# Nanobody variants against Haloarcula marismortui transcription factor E

A tryptophan on a strand marks the binding site on the HTH TFE/IIEalpha-type domain of Haloarcula marismortui transcription factor E, a surface mixing aromatic and charged side chains. All complexes described here are computer models, and every outcome is a prediction drawn from them.

Target sequence: EDPVIQKYLHELVGPKGMPVAAAPPDGEVTDEELAEELGLELNDVRRALFILYENDLATYRRLRDEDSGWLTYLWTFQYEKIP

Starting nanobody, numbered sequentially along the chain: ELQLVESGGGLVQAGGSLTVSCAASGFTSDFSPSGWSRQAPGKERELVAGIDFLGGPYYADTVKGRFTISRDNAKNTLYLQMNSLKPEDTAMYYCAREYLGGGPGSKRYYYWGQGTQVTVSG

Structure prediction before any mutation:
């Protein structure tokens, strides 16, 4: 919403990451859910999330997927930390 | 072509150590989780250890403190160091690596090796 914040996010995640950064969900979301909702490749979503995580704008918790046995990650955006 | 080539399985005495390796080829994503699962006769396959897409290792409670997973990205090789082995660790150990399909909204796929047998006697 704020143009200064939008420019900051664009500089961090680039044009491919901006759809991920621009409309964070209110609660927890998986990377697969984001990729499906945004129509993006999962690897591009993960790159953007990693950049946001490195800048303290996102965090995750791990949850074991009972069906696959692999961990899934529930992401939360923390945009209150943007200067 | 995607391939996972496992090595290092074998017979070991209880209390011993063994390292298994998994060489991957054809995988192009730096963010692909990898891991080891095992399956004992009559049991369901269980995840033993994994490396998440941020590079962080995690372990099943049954092996925590005894097993160490690591990955050498330059060699595209995943390792599992197994110490303090117990007869209960006897299983077929499978290397797995997540593969991301192309295109928007891609689903995860998992590729598995043939498995390497680890047998702990005693």
């Amino acid at each position: 919403e704020d143009p200064v914040i939008q420019k900051y996010l664009h500089e961090l995640v680039g044009p491919k990451g901006m759809p991920v950064a621009a409309a964070p969900p209110d609660g927890e979301v998986t990377d697969e859910e984001l990729a499906e909702e945004l129509g993006l490749e999962l690897n591009d979503v993960r790159r953007a999330l990693f950049i946001l995580y490195e800048n303290d704008l996102a965090t995750y918790r791990r949850l074991r997927d009972e069906d696959s046995g692999w961990l899934t990650y529930l992401w939360t955006f923390q945009y209150e930390k943007i200067p | 072509e995607l391939q996972l080539v496992e090595s290092g399985g074998g017979l070991v005495q209880a209390g011993g150590s063994l390292t298994v390796s998994c060489a991957a080829s054809g995988f192009t994503s730096d963010f692909s989780p990898s891991g080891w699962s095992r399956q004992a006769p009559g049991k369901e396959r269980e995840l033993v250890a994994g490396i998440d897409f941020l590079g962080g290792p995690y372990y099943a409670d049954t092996v925590k403190g005894r097993f160490t997973i690591s990955r050498d990205n330059a060699k595209n090789t995943l390792y599992l160091q197994m110490n303090s082995l117990k007869p209960e660790d006897t299983a077929m150990y499978y290397c797995a690596r997540e593969y991301l399909g192309g295109g928007p909204g891609s689903k995860r796929y998992y590729y598995w090796g043939q498995g390497t047998q680890v047998t702990v006697s005693g």

Initially, the binder's CDR1 meets target helix residues Asn43, Arg46, Arg47 and Phe50. CDR2 reaches the strands, where binder Asp52 pairs with target Arg62, while Glu98 in CDR3 pairs with target Arg46. All changes are in the binder, and each mutant is built from and compared with the incumbent, the best design so far.

1. Gly103Tyr and Pro104Leu, both in CDR3, leave the ranking about level. The original proline rests against target Gly39 and Leu40, and the glycine only grazes the target. The mutant cannot be placed reliably, so its contacts offer no explanation.

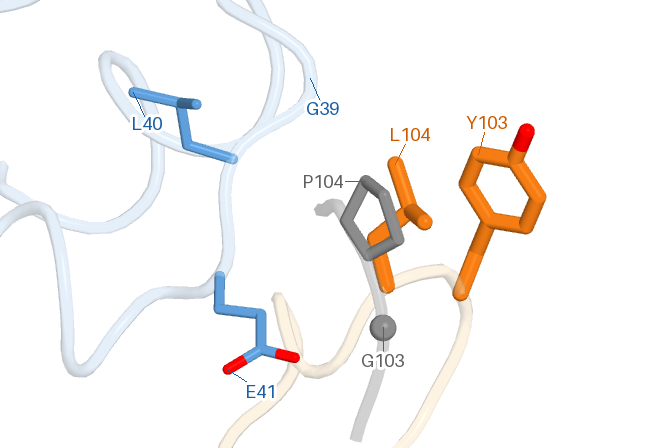
Pro104Leu and Gly103Tyr beside target Gly39, Leu40 and Glu41, with old side chains gray, new ones orange and target residues blue. These views use one predicted model apiece and draw its polar contacts as dashes; the description keeps to bonds found in a majority of the models.

2. Gly56Arg in CDR2 with Gly103Ala ranks about the same as the starting design. The arginine hydrogen-bonds to target Tyr53 and Tyr60, while the alanine finds no lasting partner. CDR3 loses salt bridges to target Asp31 and Glu36, which may offset the gain.

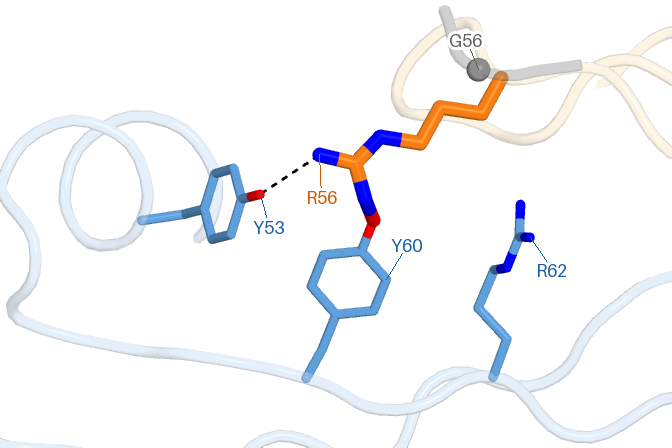
Gly56Arg beside target Tyr53, Tyr60 and Arg62.

3. With Leu100Ile, Pro104Asn and Tyr110Phe in CDR3, predicted affinity is essentially unchanged. The isoleucine keeps target Leu42 but loses Asn43, the asparagine only brushes target Glu41, and the phenylalanine touches target Ser68 as well as Trp70. The backbone hydrogen bond of binder Gly105 moves from target Leu40 to Leu42, suggesting that the loop resettles without net benefit.

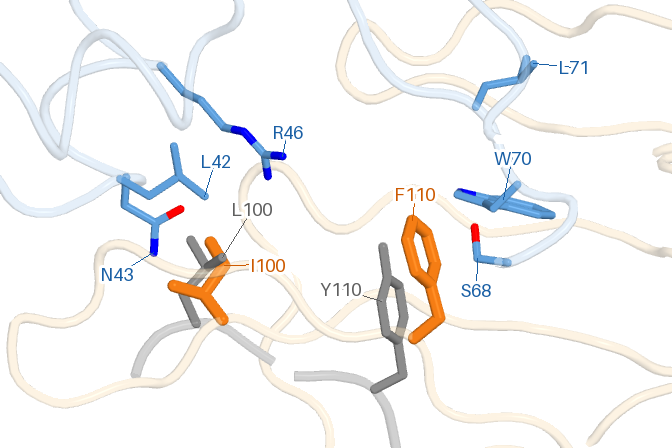
Leu100Ile and Tyr110Phe with target Leu42, Asn43, Ser68 and Trp70.

4. Gly35His in CDR1 and Leu100Tyr make little difference to the ranking. The glycine lay at the edge of target Trp70 and the leucine against target Leu42 and Asn43, but the new arrangement is too uncertain to interpret. The starting design remains the incumbent.

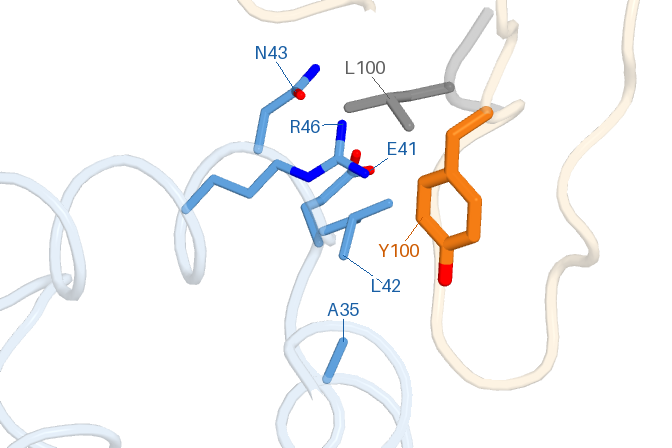
Leu100Tyr near target Leu42, Asn43 and Arg46.

5. Pro33Glu in CDR1, Tyr58Phe in CDR2 and Leu100Ile together rank far better. Where the proline scarcely reached target Arg46, the glutamate lies along target Trp70, Leu71 and Tyr73 and hydrogen-bonds to the last. The phenylalanine keeps target Leu71 and adds Arg62, and the isoleucine trades target Asn43 for Arg46. Glutamate plausibly suits this strand because its methylene groups can lie against rings while its carboxylate accepts a hydrogen bond, although its contribution is not isolated. All three changes are carried forward.

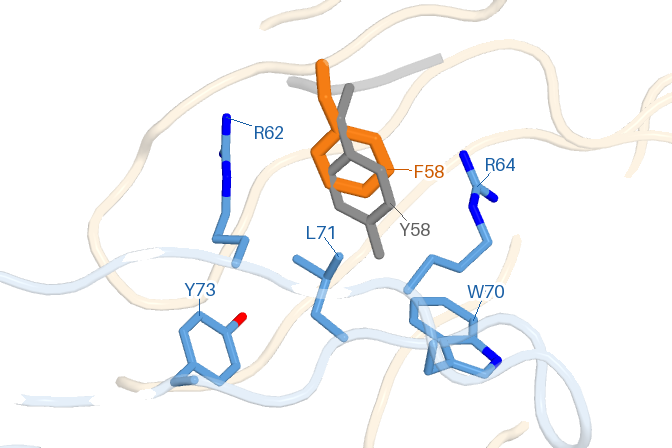
Tyr58Phe among target Arg62, Arg64, Trp70, Leu71 and Tyr73.

6. Leu54Phe and Pro57Gly, both in CDR2, sharply decrease predicted affinity. The leucine sits among target Phe50, Tyr53, Tyr60, Tyr73 and Trp75, and phenylalanine keeps all but Tyr73. The glycine loses the proline's faint contact with target Arg62. A rigid ring may fit this aromatic pocket poorly, or glycine may loosen the loop.

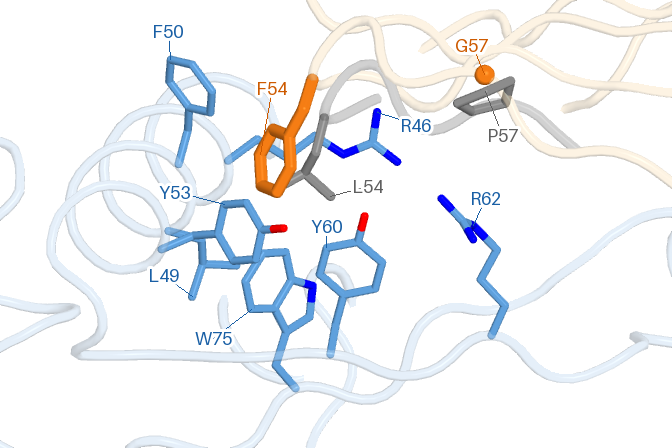
Leu54Phe and Pro57Gly with target Phe50, Tyr53, Tyr60, Arg62 and Trp75.

7. The mutant carrying Asp52Met and Leu54Tyr is expected to be a much weaker binder. Methionine still touches target Arg62 but gives up the aspartate's salt bridge to it and hydrogen bond to target Tyr60. The tyrosine stays in the pocket and gains backbone hydrogen bonds, yet leaves target Tyr53, and CDR1 loses several helix contacts. Both lost charge and added bulk could contribute.

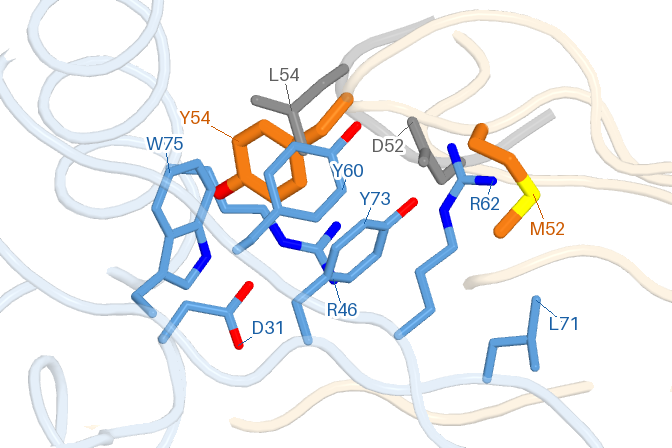
Leu54Tyr and Asp52Met with target Arg46, Tyr60, Arg62 and Tyr73.

8. Asp30Leu in CDR1 with Leu54His ranks far lower. Binder position 30 is peripheral with either side chain. The histidine hydrogen-bonds to target Tyr60 but retains close packing only with Phe50, suggesting that a polar ring substitutes poorly for leucine here.

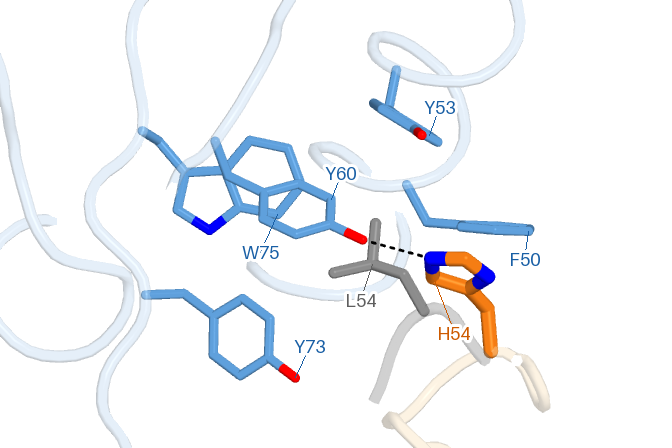
Leu54His among target Phe50, Tyr53, Tyr60, Tyr73 and Trp75.

9. With Glu33Leu and Ser34Thr in CDR1, the modelled interface deteriorates markedly. Leucine still lies against target Trp70 and Tyr73, but loses Leu71 and cannot supply the glutamate's hydrogen bond. The threonine, like the serine, only skims target Trp70. Nonpolar contact alone appears insufficient at binder position 33.

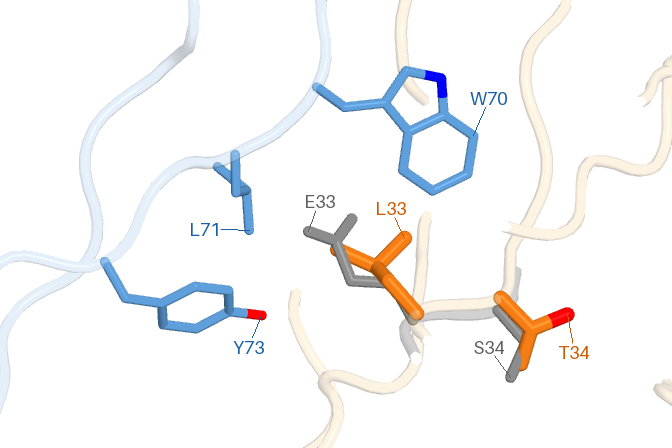
Glu33Leu and Ser34Thr beside target Trp70, Leu71 and Tyr73.

10. Glu98Asp and Tyr110Ile in CDR3 rank far worse. The salt bridge to target Arg46 survives, and the isoleucine still meets target Trp70 while adding Ser68, so the local contacts do not explain the drop. A shorter acid or a missing ring may shift the binder, whose Glu33 and framework Leu47 lose target Leu71 and Arg64, respectively.

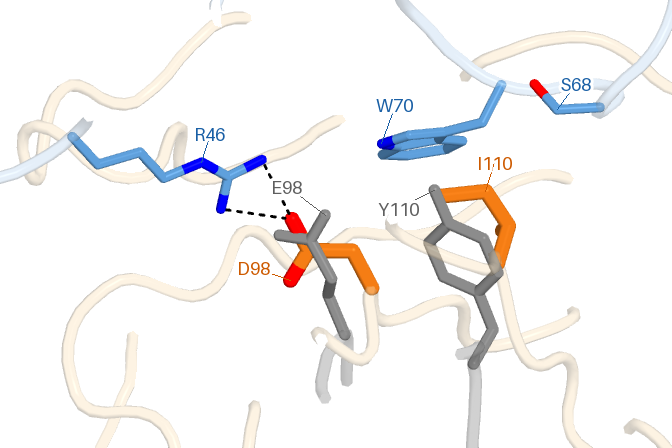
Tyr110Ile and Glu98Asp with target Arg46, Ser68 and Trp70.

11. Asp52Pro with Gly103Arg brings a large decrease in predicted affinity. Proline touches target Leu71 and Tyr73 but loses the polar links to Tyr60 and Arg62, and the arginine lacks the glycine's backbone hydrogen bond to target Glu41. Binder Glu33 also parts from target Tyr73, so the disturbance seems to spread across the strands.

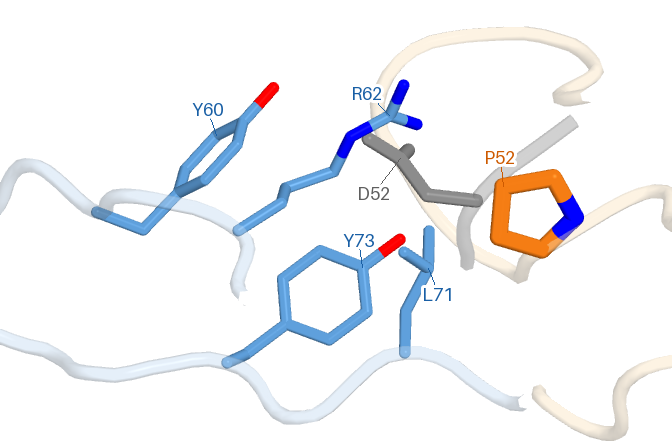
Asp52Pro beside target Tyr60, Arg62, Leu71 and Tyr73.

12. Ser106Asn and Arg108Tyr in CDR3 rank lower. The arginine formed a salt bridge with target Glu32 and a hydrogen bond to the backbone of target Leu71, whereas tyrosine holds no persistent contact. The asparagine largely loses the serine's contact with target Leu42. These losses apparently outweigh any relief from removing a positive charge near target Arg46.

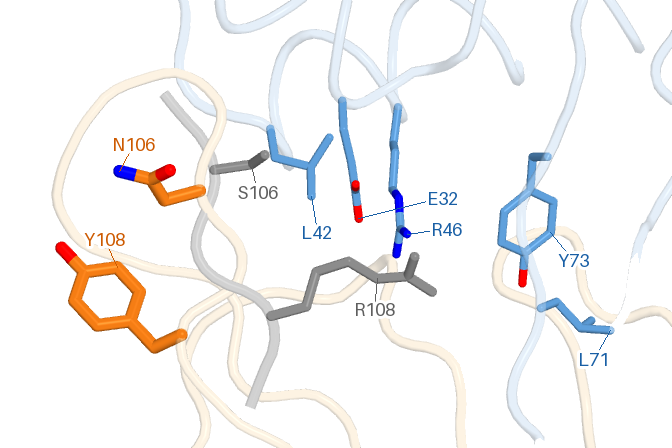
Arg108Tyr and Ser106Asn with target Glu32, Leu42, Arg46 and Leu71.

13. Combining Ser34Ile, Asp52Thr and Gly102Ala gives a mutant expected to bind far more weakly. Binder positions 34 and 102 have little or no target contact before or after. Threonine keeps only target Tyr73, losing Tyr60 and Arg62. As with methionine and proline, the missing carboxylate is a likely cause.

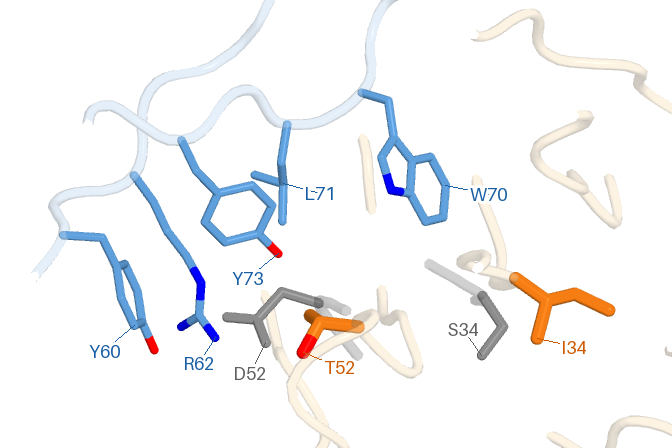
Asp52Thr and Ser34Ile with target Tyr60, Arg62, Trp70 and Tyr73.

14. With Pro104Asn and Tyr110Phe, the modelled interface improves. The asparagine leaves target Gly39 for a glancing contact with Glu41, and the ring at binder position 110 stays on target Trp70. Binder Glu33 gains a hydrogen bond to the backbone of target Leu71, so the benefit may be indirect. The pair was neutral alongside Leu100Ile in mutant 3, which suggests a dependence on context. Both changes join the incumbent.

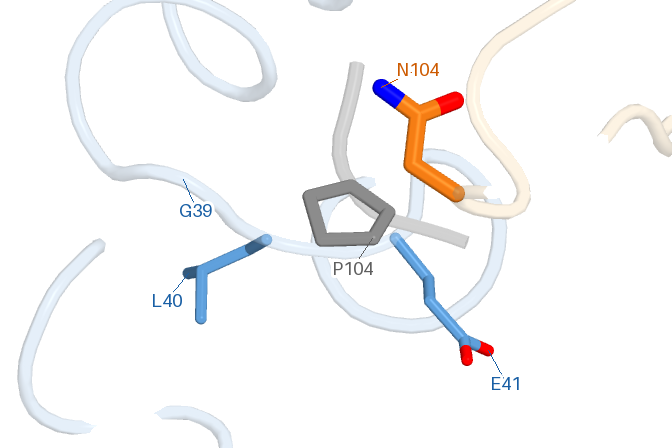
Pro104Asn beside target Gly39, Leu40 and Glu41.

15. Glu33Ala with the reversion Ile100Leu ranks much lower. Alanine reaches only target Trp70, forfeiting the hydrogen bonds to Leu71 and Tyr73. The leucine adds target Asn43 and Arg46 to the isoleucine's contact with Leu42, leaving loss of the glutamate as the likelier cause.

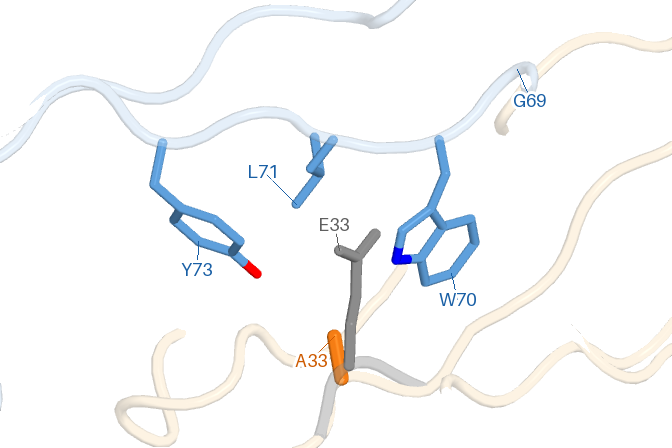
Glu33Ala beside target Gly69, Trp70, Leu71 and Tyr73.

16. Ser32Glu in CDR1 and Gly56Tyr in CDR2 increase predicted affinity. The tyrosine lies against target Tyr53, replacing the glycine's backbone hydrogen bond to target Arg62. The glutamate, like the serine, hardly touches target Arg46, though its charge may help at a distance. CDR3 also gains backbone hydrogen bonds to target Glu41. The contributions cannot be separated, and this mutant becomes the incumbent.

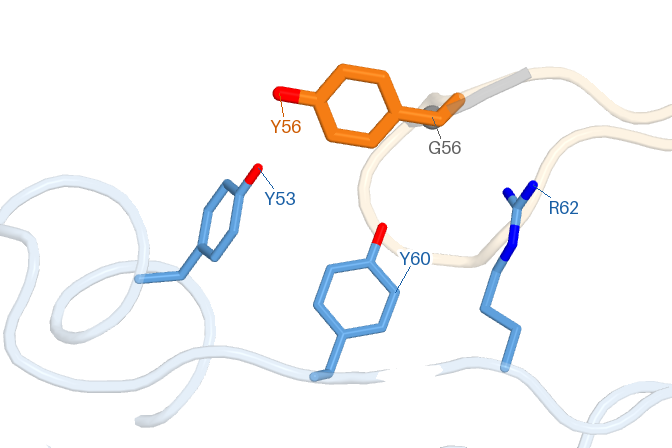
Gly56Tyr beside target Tyr53, Tyr60 and Arg62.

17. Glu33Ala, Tyr56Asn and Ile100Leu together rank far worse. The asparagine exchanges ring packing for hydrogen bonds to target Tyr53 and Tyr60, and leucine has the same partners as isoleucine. Alanine again loses the hydrogen bonds to target Leu71 and Tyr73, supporting the inference from mutant 15.

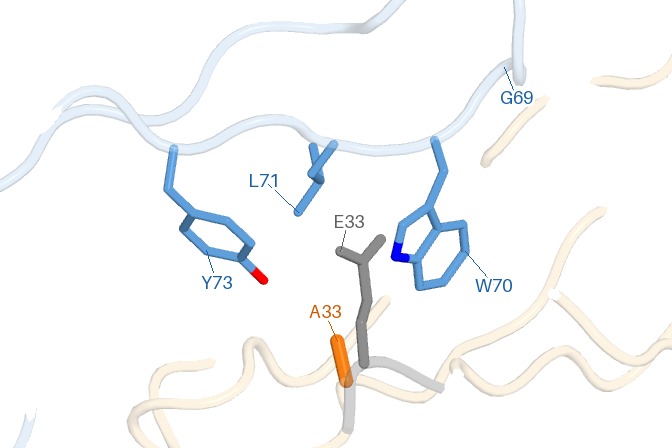
Glu33Ala with target Trp70, Leu71 and Tyr73.

18. After Glu33Val and Leu54Ile, the modelled interface deteriorates severely. Valine touches target Trp70 and Tyr73 without the glutamate's hydrogen bonds. Isoleucine stays in the aromatic pocket but misses target Tyr73, which also loses its hydrogen bond to the backbone of binder Phe53. Lost polarity, altered branching or both may be responsible.

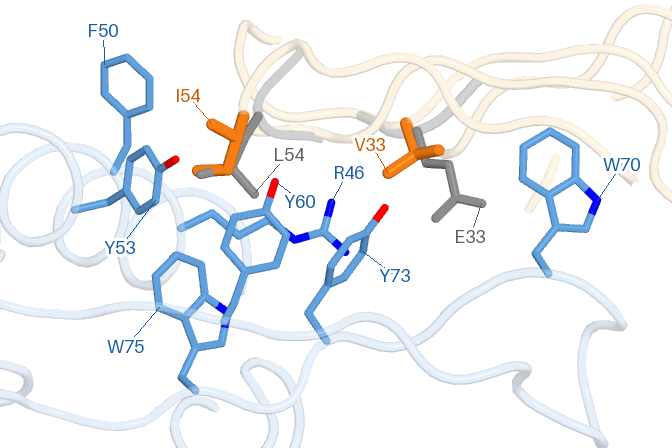
Leu54Ile and Glu33Val with target Phe50, Tyr60, Trp70, Tyr73 and Trp75.

19. Phe53Trp and Tyr56Asn in CDR2 rank on a par with the incumbent, which is retained. Tryptophan preserves the phenylalanine's contacts with target Arg46, Tyr73 and Trp75, reaches Leu49 and hydrogen-bonds to Asp31. The asparagine replaces packing against target Tyr53 with hydrogen bonds to Tyr53, Tyr60 and Arg62. Both changes may be tolerated, or their effects may cancel.

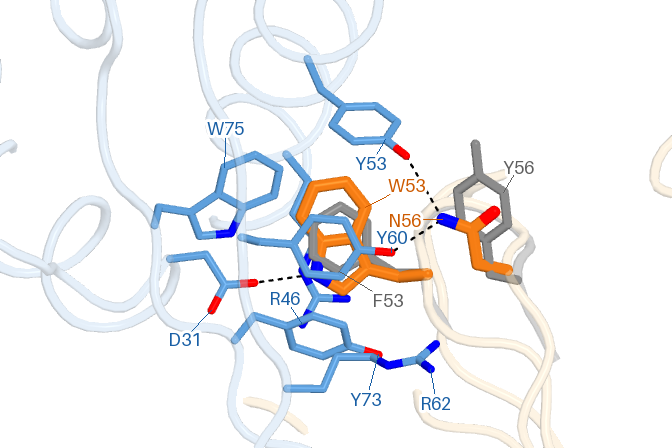
Phe53Trp and Tyr56Asn with target Asp31, Arg46, Tyr53, Tyr60 and Trp75.

Mutant 16 is the best design overall and ranks far higher than the start, with a confidently predicted interface. It carries Ser32Glu, Pro33Glu, Gly56Tyr, Tyr58Phe, Leu100Ile, Pro104Asn and Tyr110Phe.

Final sequence: ELQLVESGGGLVQAGGSLTVSCAASGFTSDFEESGWSRQAPGKERELVAGIDFLGYPFYADTVKGRFTISRDNAKNTLYLQMNSLKPEDTAMYYCAREYIGGGNGSKRYFYWGQGTQVTVSG

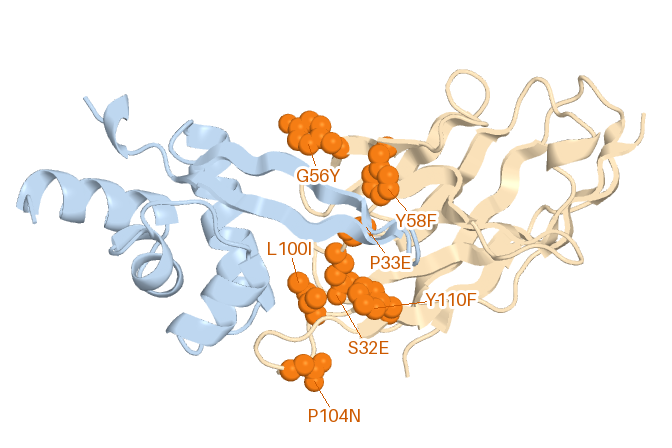
The final complex, with the target pale blue, the binder pale orange and side chains that differ from the start as orange spheres.

The predictions favor two acidic anchors on the target's strands: binder Glu33, hydrogen-bonded to target Leu71 and Tyr73 beside Trp70, and binder Asp52, linked to target Tyr60 and Arg62. They also favor leucine at binder position 54 in the aromatic pocket, next to an aromatic residue at 53. Binder Phe31, Glu98, Ile100 and Arg108 cover the helical side around target Leu42 and Arg46, while rings at binder positions 56, 58 and 110 meet target Tyr53, Leu71 and Trp70, respectively.

Because the changes always come in groups, preferences at single positions remain inferences. On that basis, the models argue against a binder with a nonpolar residue at 33, an uncharged one at 52, or a ring or beta-branched side chain at 54. They also disfavor replacing binder Arg108 together with Ser106, or shortening Glu98 while removing the ring at 110.